The target is replication protein RepA from Candidatus Aenigmatarchaeota archaeon.

Target sequence: MAQERLIKRRLPSKEKSIVDIQPETDVRVRLMGTVIDTTPNSIIIDDGTGKTEVYFGEEQNITNGQLVRIITRILPLIDGFECRGEAIQVLDGFDLDLYKKARKIIKNF

Starting nanobody, numbered sequentially along the chain: QVQLQESGGGLVQPGGSLRLSCAASGDISRLKDEGWYRQSPGKQRELVATIFNGRPLSHVYSVKGRFTISRENAKNAWYLQMNSLKPEDTGVYYCHAITRGNGQSWGQGTQVTVSS

Computed backbone of the complex, before any changes:
């Protein structure tokens, strides 16, 4: 009963830093970063390890300086990869530095 | 591959100015983003300024617009002009670039120290 209701849920994305994206094996990742620019079809984010452009099919009504969480597919290219955004959430009031420190502690267990 | 080398760091008094330079070599015709990050002691690396697709995206992380990024195409270089420096600006400054296919390139870093 509970398992059947979970069948339609999207598979969990892997949380990754931009520098750690592995185009040959990563299918869907969750990125957290600050918006540094937008275009009609994309959002550019920075997470301190790098910057990447994430394409969306339509404008996302996101402004520069906002902290966001993005779920994106990683599409391999002959000479790199492309990020195709699937979801975006603004993270008002979130302390990214504290979150990154907490994640290092959890990983060490 | 694109190789990046920073220069222009050093020791400066509060209120002073520095200009950092990043020289790029290699396959530079494929750059689509140029920028500067910094890392202060005990903190995470943070973006300071960036130029995306040839457009300067000013200073999202600069408190009062004290830092200005610019590019000199003839020299394959970009710069960070830092004015009204504060002790809080002390750290290692890295130039960074994105290439076609989302490749990330980093310099080795240049130390900036702001102290009396």
């Amino acid at each position: 009963m509970a398992q059947e209701r979970l069948i339609k849920r999207r598979l969990p994305s892997k949380e990754k830093s931009i520098v750690d994206i592995q185009p040959e094996t990563d299918v869907r990742v969750r990125l957290m970063g600050t918006v540094i620019d937008t275009t009609p079809n994309s959002i550019i984010i920075d997470d301190g390890t790098g910057k990447t452009e994430v394409y969306f099919g339509e404008e996302q009504n996101i402004t520069n300086g906002q902290l966001v969480r993005i779920i994106t597919r990683i599409l391999p290219l002959i000479d790199g990869f492309e990020c195709r955004g699937e979801a975006i959430q603004v993270l008002d009031g979130f302390d990214l530095d504290l979150y990154k420190k907490a994640r290092k502690i959890i990983k060490n267990f | 591959q694109v190789q990046l080398q920073e220069s222009g760091g050093g020791l400066v008094q509060p209120g002073g100015s520095l200009r950092l330079s990043c020289a790029a070599s290699g396959d530079i015709s494929r750059l689509k983003d140029e920028g500067w990050y910094r890392q202060s002691p005990g903190k995470q690396r943070e973006l300071v300024a960036t130029i995306f697709n040839g457009r300067p995206l000013s200073h999202v992380y600069s408190v009062k617009g004290r830092f200005t990024i610019s590019r000199e195409n003839a020299k394959n270089a970009w710069y960070l002009q830092m004015n009204s420096l504060k002790p809080e600006d002390t750290g290692v400054y890295y130039c960074h670039a994105i290439t076609r296919g989302n490749g990330q390139s980093w310099g080795q870093g240049t130390q900036v120290t702001v102290s009396s």

Every structure and effect here comes from computational prediction, not measurement.

## Position 32 in CDR1

Is K32M a favourable change for binding the target? No, it is predicted to be unfavourable. The binder's Lys32 forms a salt bridge with the target's Glu53, which uncharged methionine cannot do. That may be the cost, but the variant cannot be placed on the target with confidence. The starting design remains the parent, the best so far, on which we build.

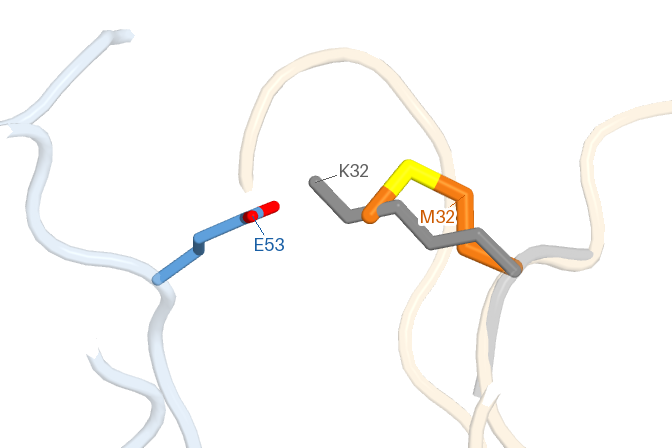
K32M laid onto the parent's pose, with the old side chain gray, the new one orange and the target's Glu53 blue. Only one of the repeated predictions is pictured each time, with dashes for its possible hydrogen bonds; the text goes by what most predictions agree on, which may be fewer bonds.

## Positions 57 and 100

Do L57M and R100H together reduce how well the binder holds on? Yes, the predicted hold is reduced. In the parent, Leu57 of CDR2 rests against the target's Asp37, and Arg100 of CDR3 just grazes the target's Asp79. The variant has no reliable pose, so we cannot read its contacts or blame either swap alone. Neither is kept.

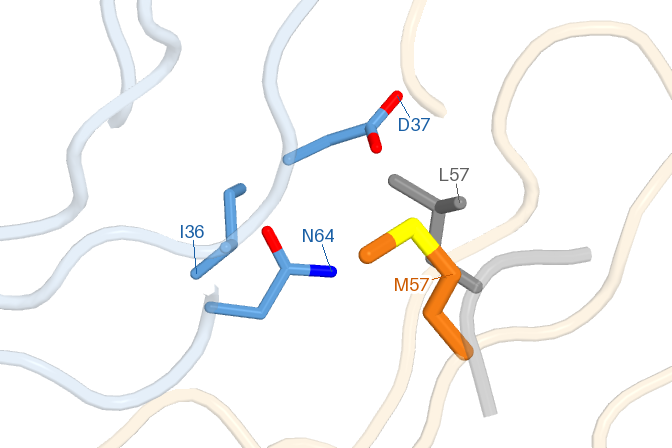
L57M laid onto the parent's pose, beside the target's Ile36, Asp37 and Asn64.

## Position 33 in CDR1

Would passing over D33S mean missing a better binder? Yes, it is predicted to bind better, and it becomes the parent. The binder's Asp33 has a salt bridge with the target's Lys51, whereas serine hardly reaches that lysine. Elsewhere, the binder's Asn53 gains a hydrogen bond to target Glu53, and its Gln44 and Gln104 meet target Asp97 and Val19, respectively. Why might losing a salt bridge help? This face of the target carries several acids, so a small neutral residue may suit it better than another negative charge.

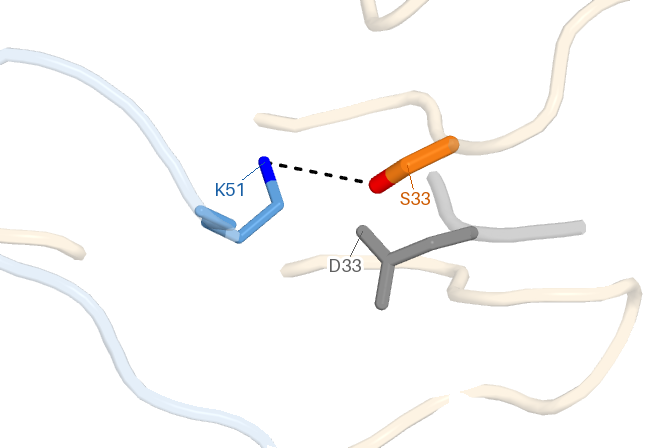
D33S beside the target's Lys51.

## Position 103 in CDR3

Does G103R weaken or strengthen the association? It strengthens the predicted association greatly, and we carry it forward. Neither glycine nor arginine makes a consistent target contact in this comparison, so direct contacts do not explain the gain. The binder's Asn102 trades a hydrogen bond to the backbone of target Phe81 for one to target Thr52, and target Glu53 pairs with the binder's Lys32 while releasing its Asn53. Perhaps replacing glycine steadies the loop, or the positive charge suits an acidic surface.

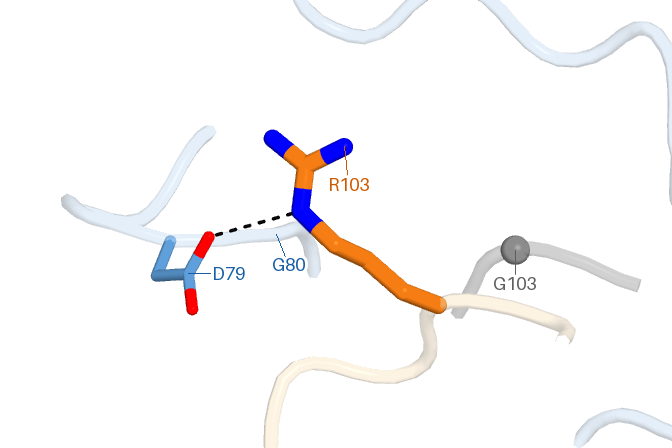
G103R beside the target's Asp79 and Gly80.

## Leucine at position 32

Would you call K32L a favourable change? No, it is computed to be strongly unfavourable, and the parent stands. The salt bridge from the binder's Lys32 to target Glu53 disappears, leucine finds no lasting partner, and the binder's Gln104 loses its contact with target Ile18. Methionine and leucine both fall short here, which suggests that the charge is what matters.

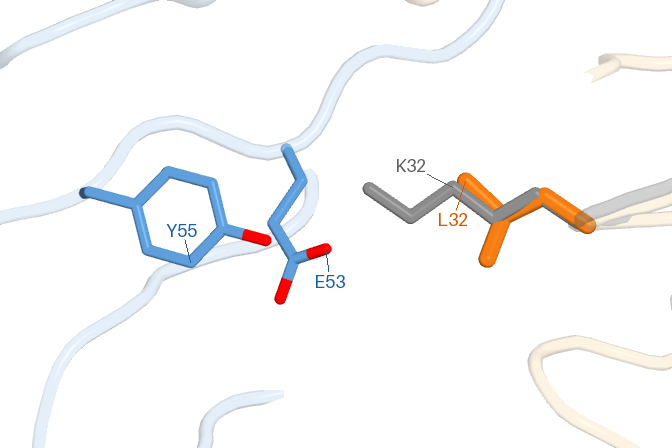
K32L beside the target's Glu53 and Tyr55.

## Positions 101 and 102

Do G101Y and N102S loosen the binder's hold? Yes, the predicted hold is far weaker, and both are set aside. In the parent's CDR3, Gly101 makes a backbone-to-backbone hydrogen bond with target Phe81, while Asn102 lies against that residue and hydrogen-bonds to target Thr52. Tyrosine may disturb a backbone shape that glycine allows, and serine may be too short to replace asparagine. With no trustworthy pose, both ideas remain guesses.

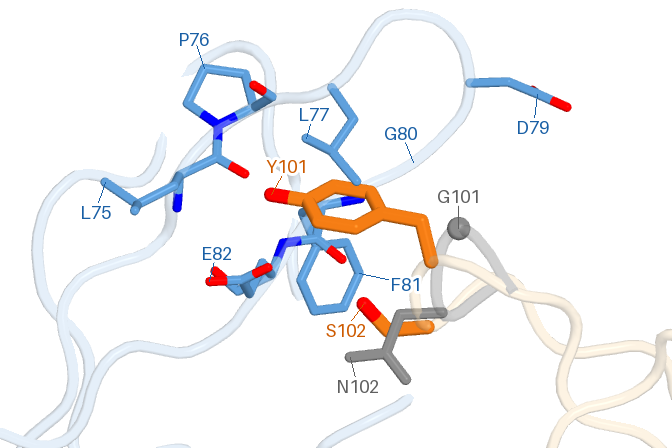
G101Y and N102S laid onto the parent's pose, near target residues including Leu77, Gly80 and Phe81.

## Positions 53, 98 and 104

If we skip the combination of N53R, I98L and Q104N, do we miss a better binder? Yes, predicted binding improves, and all three enter the parent. In CDR2, Asn53 only brushes target Glu53, while the longer, positive arginine forms a salt bridge with it and a hydrogen bond to target Tyr55.

In CDR3, Leu98 leans on target Lys51 as isoleucine does. The binder's Asn104 keeps glutamine's contact with target Gly50 and its hydrogen bond to the Lys51 backbone, but no longer meets target Ile18. The new charge pair is an appealing explanation, though no swap can take the credit alone.

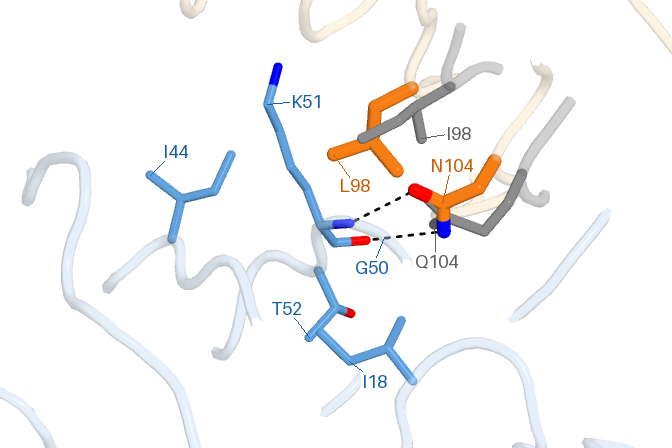
Q104N and I98L beside the target's Ile18, Ile44, Gly50, Lys51 and Thr52.

## Position 35 in CDR1

Is the association weaker or stronger with G35Y? Weaker, by prediction, so glycine stays. The binder's Gly35 scarcely meets target Lys51, whereas tyrosine presses against both Lys51 and Ile36 of the target, and the pose shifts. The binder's Leu98 gains packing, but its Ser33 loses a hydrogen bond to Lys51 and its Tyr37 stops packing against target Asp46. The ring seems to make room for itself at its neighbours' expense.

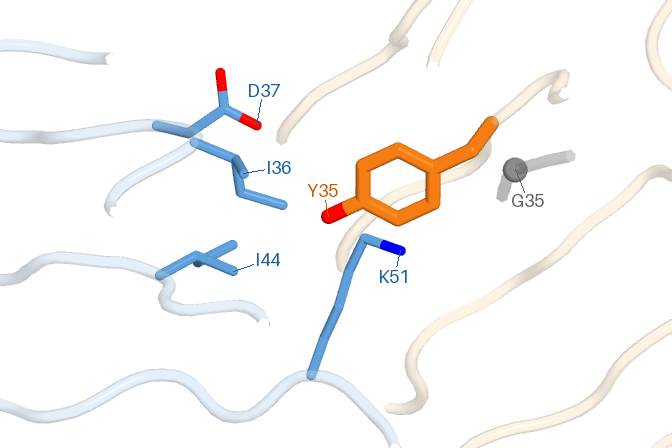
G35Y beside the target's Ile36, Asp37, Ile44 and Lys51.

## Positions 52 and 57

Are F52A and L57I, both in CDR2, favourable together? Yes, the prediction favours them, and this variant becomes the parent. The binder's Phe52 covers target Asp37, Thr39, Ile44 and Glu53, of which alanine retains only Asp37. Its Leu57 also rests on Asp37, whereas isoleucine merely skims target Ile36 and Asn64.

The binder's Arg53 loses its hydrogen bond to target Tyr55, but its Ser33 now packs against target Lys51 and its Glu34 backbone hydrogen-bonds to that lysine. Less bulk may let CDR1 settle more closely.

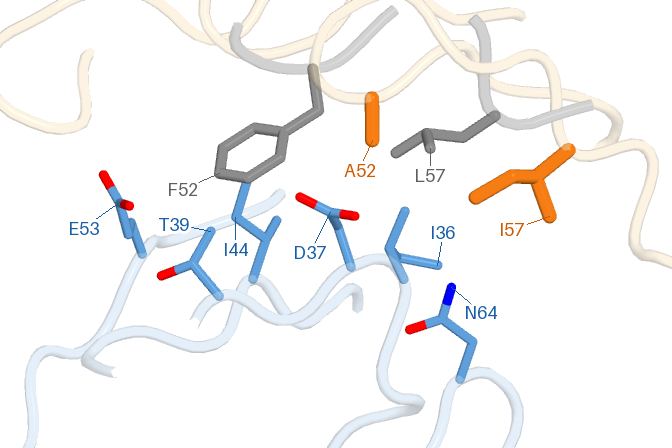
F52A and L57I beside the target's Ile36, Asp37, Thr39, Ile44, Glu53 and Asn64.

## Histidine at position 53

Does R53H reduce the binder's grip? No, the modelled grip is about the same, and the parent keeps arginine. Its Arg53 now forms salt bridges with target Asp37 and Glu53 and touches target Thr39. Histidine keeps the Thr39 contact, hydrogen-bonds to Asp37 and adds packing against target Ile44. These contacts apparently make up for the lost charge pairs.

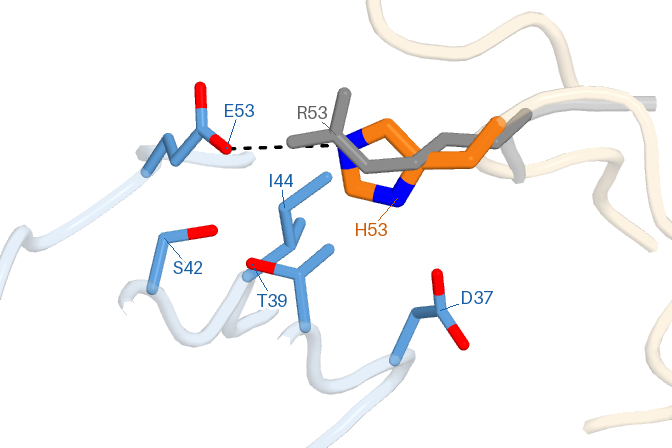
R53H beside the target's Asp37, Thr39, Ser42, Ile44 and Glu53.

## Position 55 in CDR2

Would leaving out R55Y cost us a better binder? No, it is expected to bind about as well, and it is not adopted. The binder's Arg55 has a salt bridge with target Asp37, while tyrosine lies against target Pro40 instead. The binder's Arg53 also loses its salt bridges, but its backbone and that of neighbouring Gly54 gain hydrogen bonds to Asp37. It looks like an even trade.

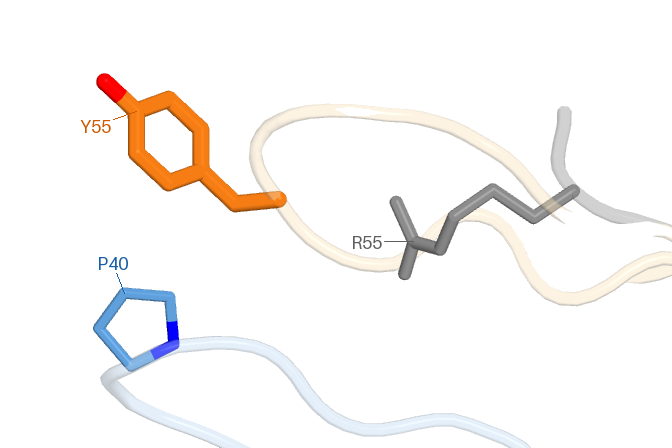
R55Y beside the target's Pro40, with the parent laid onto the variant's pose.

## Leucine at position 57

Does I57L weaken or strengthen the association? In the prediction it does neither, so isoleucine stays. The binder's Ile57 only skims target Ile36 and Asn64, and leucine has no persistent contact. The salt bridge from binder Arg53 to target Glu53 goes without evident cost. Since this swap undoes half of the earlier pair, it points to F52A as the source of that gain.

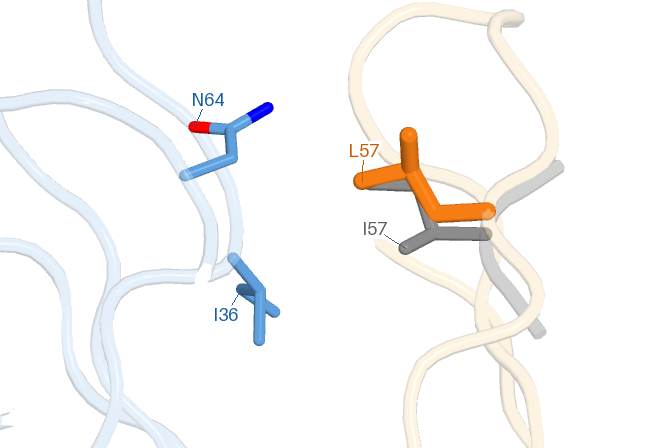
I57L beside the target's Ile36 and Asn64.

## Positions 59, 98 and 102

Is combining H59F, L98N and N102M favourable for binding? No, the predicted result is much worse, and none is kept. The parent's His59 makes only glancing contact with target Gly65, but its Leu98 nestles against target Ile44, Lys51 and Thr52. Its Asn102 hydrogen-bonds to Thr52 and to the backbone of target Glu53 and Phe81.

A polar amide may suit the leucine's site poorly, and methionine cannot reproduce asparagine's hydrogen bonds. The variant's placement is too uncertain, however, to show which swap matters most.

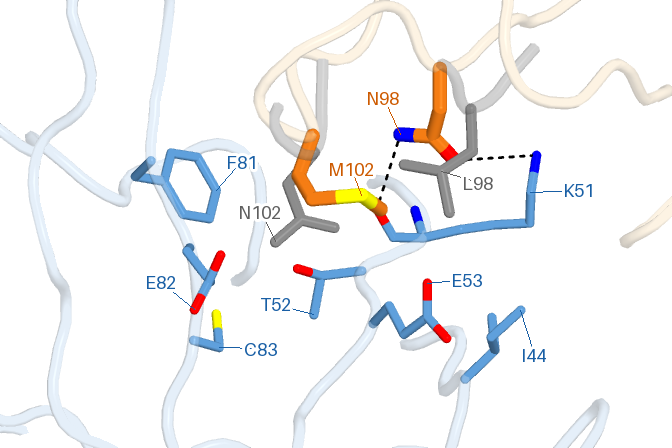
N102M and L98N among target residues including Ile44, Lys51, Thr52, Glu53 and Phe81.

## Arginine at position 102

Does N102R lessen the hold on the target? Yes, the computed hold is reduced, so asparagine remains. Arginine still lies against target Phe81 and adds a salt bridge with target Glu53, but it gives up asparagine's hydrogen bonds to the target's Thr52 and backbone. The binder's Lys32 also stops packing against Glu53. A short, well-placed amide seems worth more here than an extra charge pair.

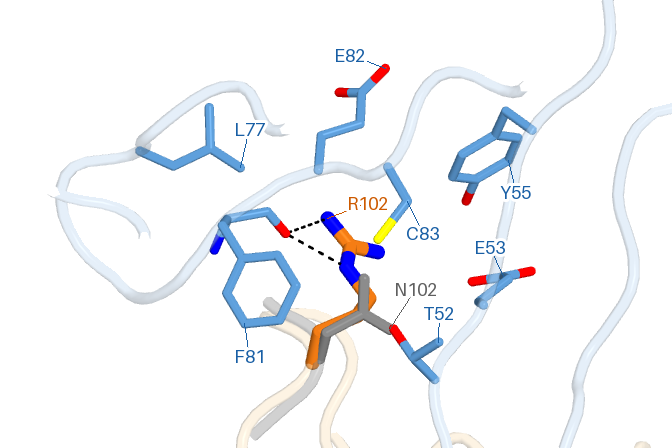
N102R among target residues including Thr52, Glu53 and Phe81.

## Glutamate at position 33

Would we miss a better binder by skipping S33E? No, predicted binding declines, and serine stays. The parent's Ser33 hydrogen-bonds to target Lys51 and packs against it. Glutamate makes a salt bridge with that lysine and touches target Ile44, but brings its negative charge close to target Asp37. The binder's Glu34 also loses its backbone bond to Lys51. Both acids fare worse than serine here, consistent with repulsion outweighing the salt bridge.

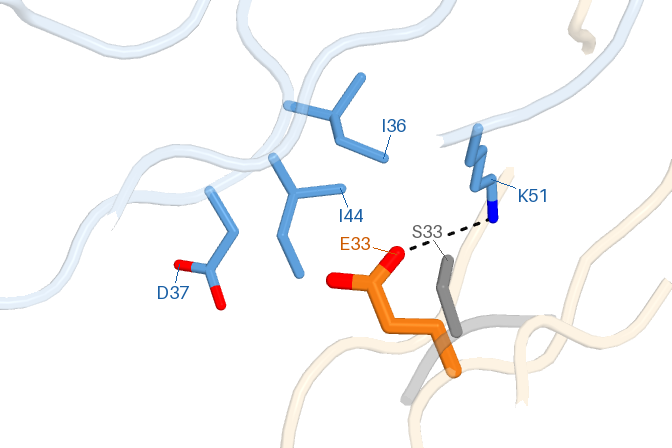
S33E beside the target's Ile36, Asp37, Ile44 and Lys51.

## Positions 52 and 100

Do A52W and R100Q weaken or strengthen the association? They weaken the predicted association greatly, and the parent stands. Tryptophan exchanges alanine's contact with target Asp37 for target Ile44 and Glu53, while glutamine loses arginine's faint touch on target Asp79. Target Lys51 loses the packing of binder Ser33 and the backbone bond from binder Glu34, the very contacts that appear when position 52 shrinks. Bulk is therefore a plausible cause, though the lost charge at position 100 may contribute.

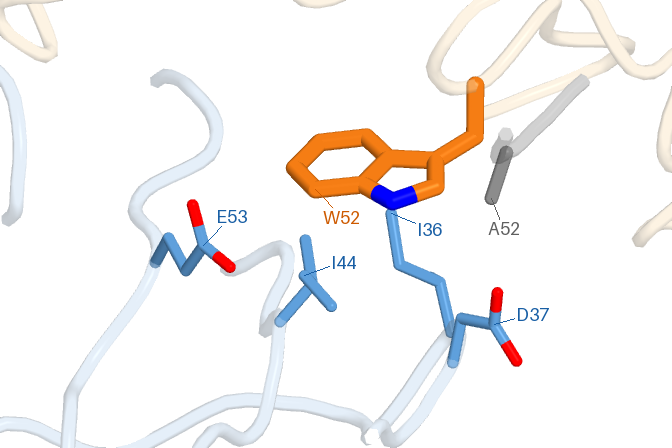
A52W beside the target's Ile36, Asp37, Ile44 and Glu53.

## What the target wants

The best design carries D33S, F52A, N53R, L57I, I98L, G103R and Q104N. It has a confidently modelled interface and is predicted to bind far better than the starting nanobody.

Its sequence: QVQLQESGGGLVQPGGSLRLSCAASGDISRLKSEGWYRQSPGKQRELVATIARGRPISHVYSVKGRFTISRENAKNAWYLQMNSLKPEDTGVYYCHALTRGNRNSWGQGTQVTVSS

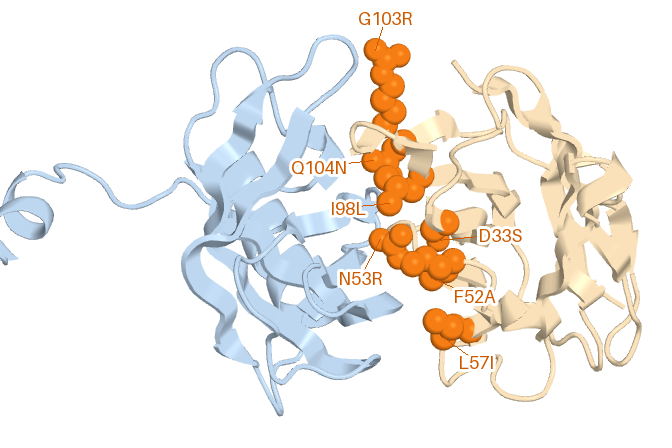
The whole final complex, with the target pale blue, the binder pale orange and the side chains that differ from the start as orange spheres.

So what do the predictions favour? They favour a close fit around the target's Lys51, supplied by the binder's Ser33, Glu34 backbone, Tyr37, Leu47, Thr50, His96, Leu98 and Asn104. Small side chains at binder positions 33, 35 and 52 appear to permit that fit.

They also favour a positive Lys32 facing target Glu53, arginine at binder position 103, and the Gly101 and Asn102 pair hydrogen-bonding to the target's backbone. Binder positions 53, 55 and 57 are more forgiving, accepting histidine, tyrosine and leucine, respectively.

What do they count against in the binder? Avoid an acid at 33, a hydrophobic residue at 32, a large ring at 35 and probably at 52, and the loss of the amide at 102, even when the replacement offers a new salt bridge.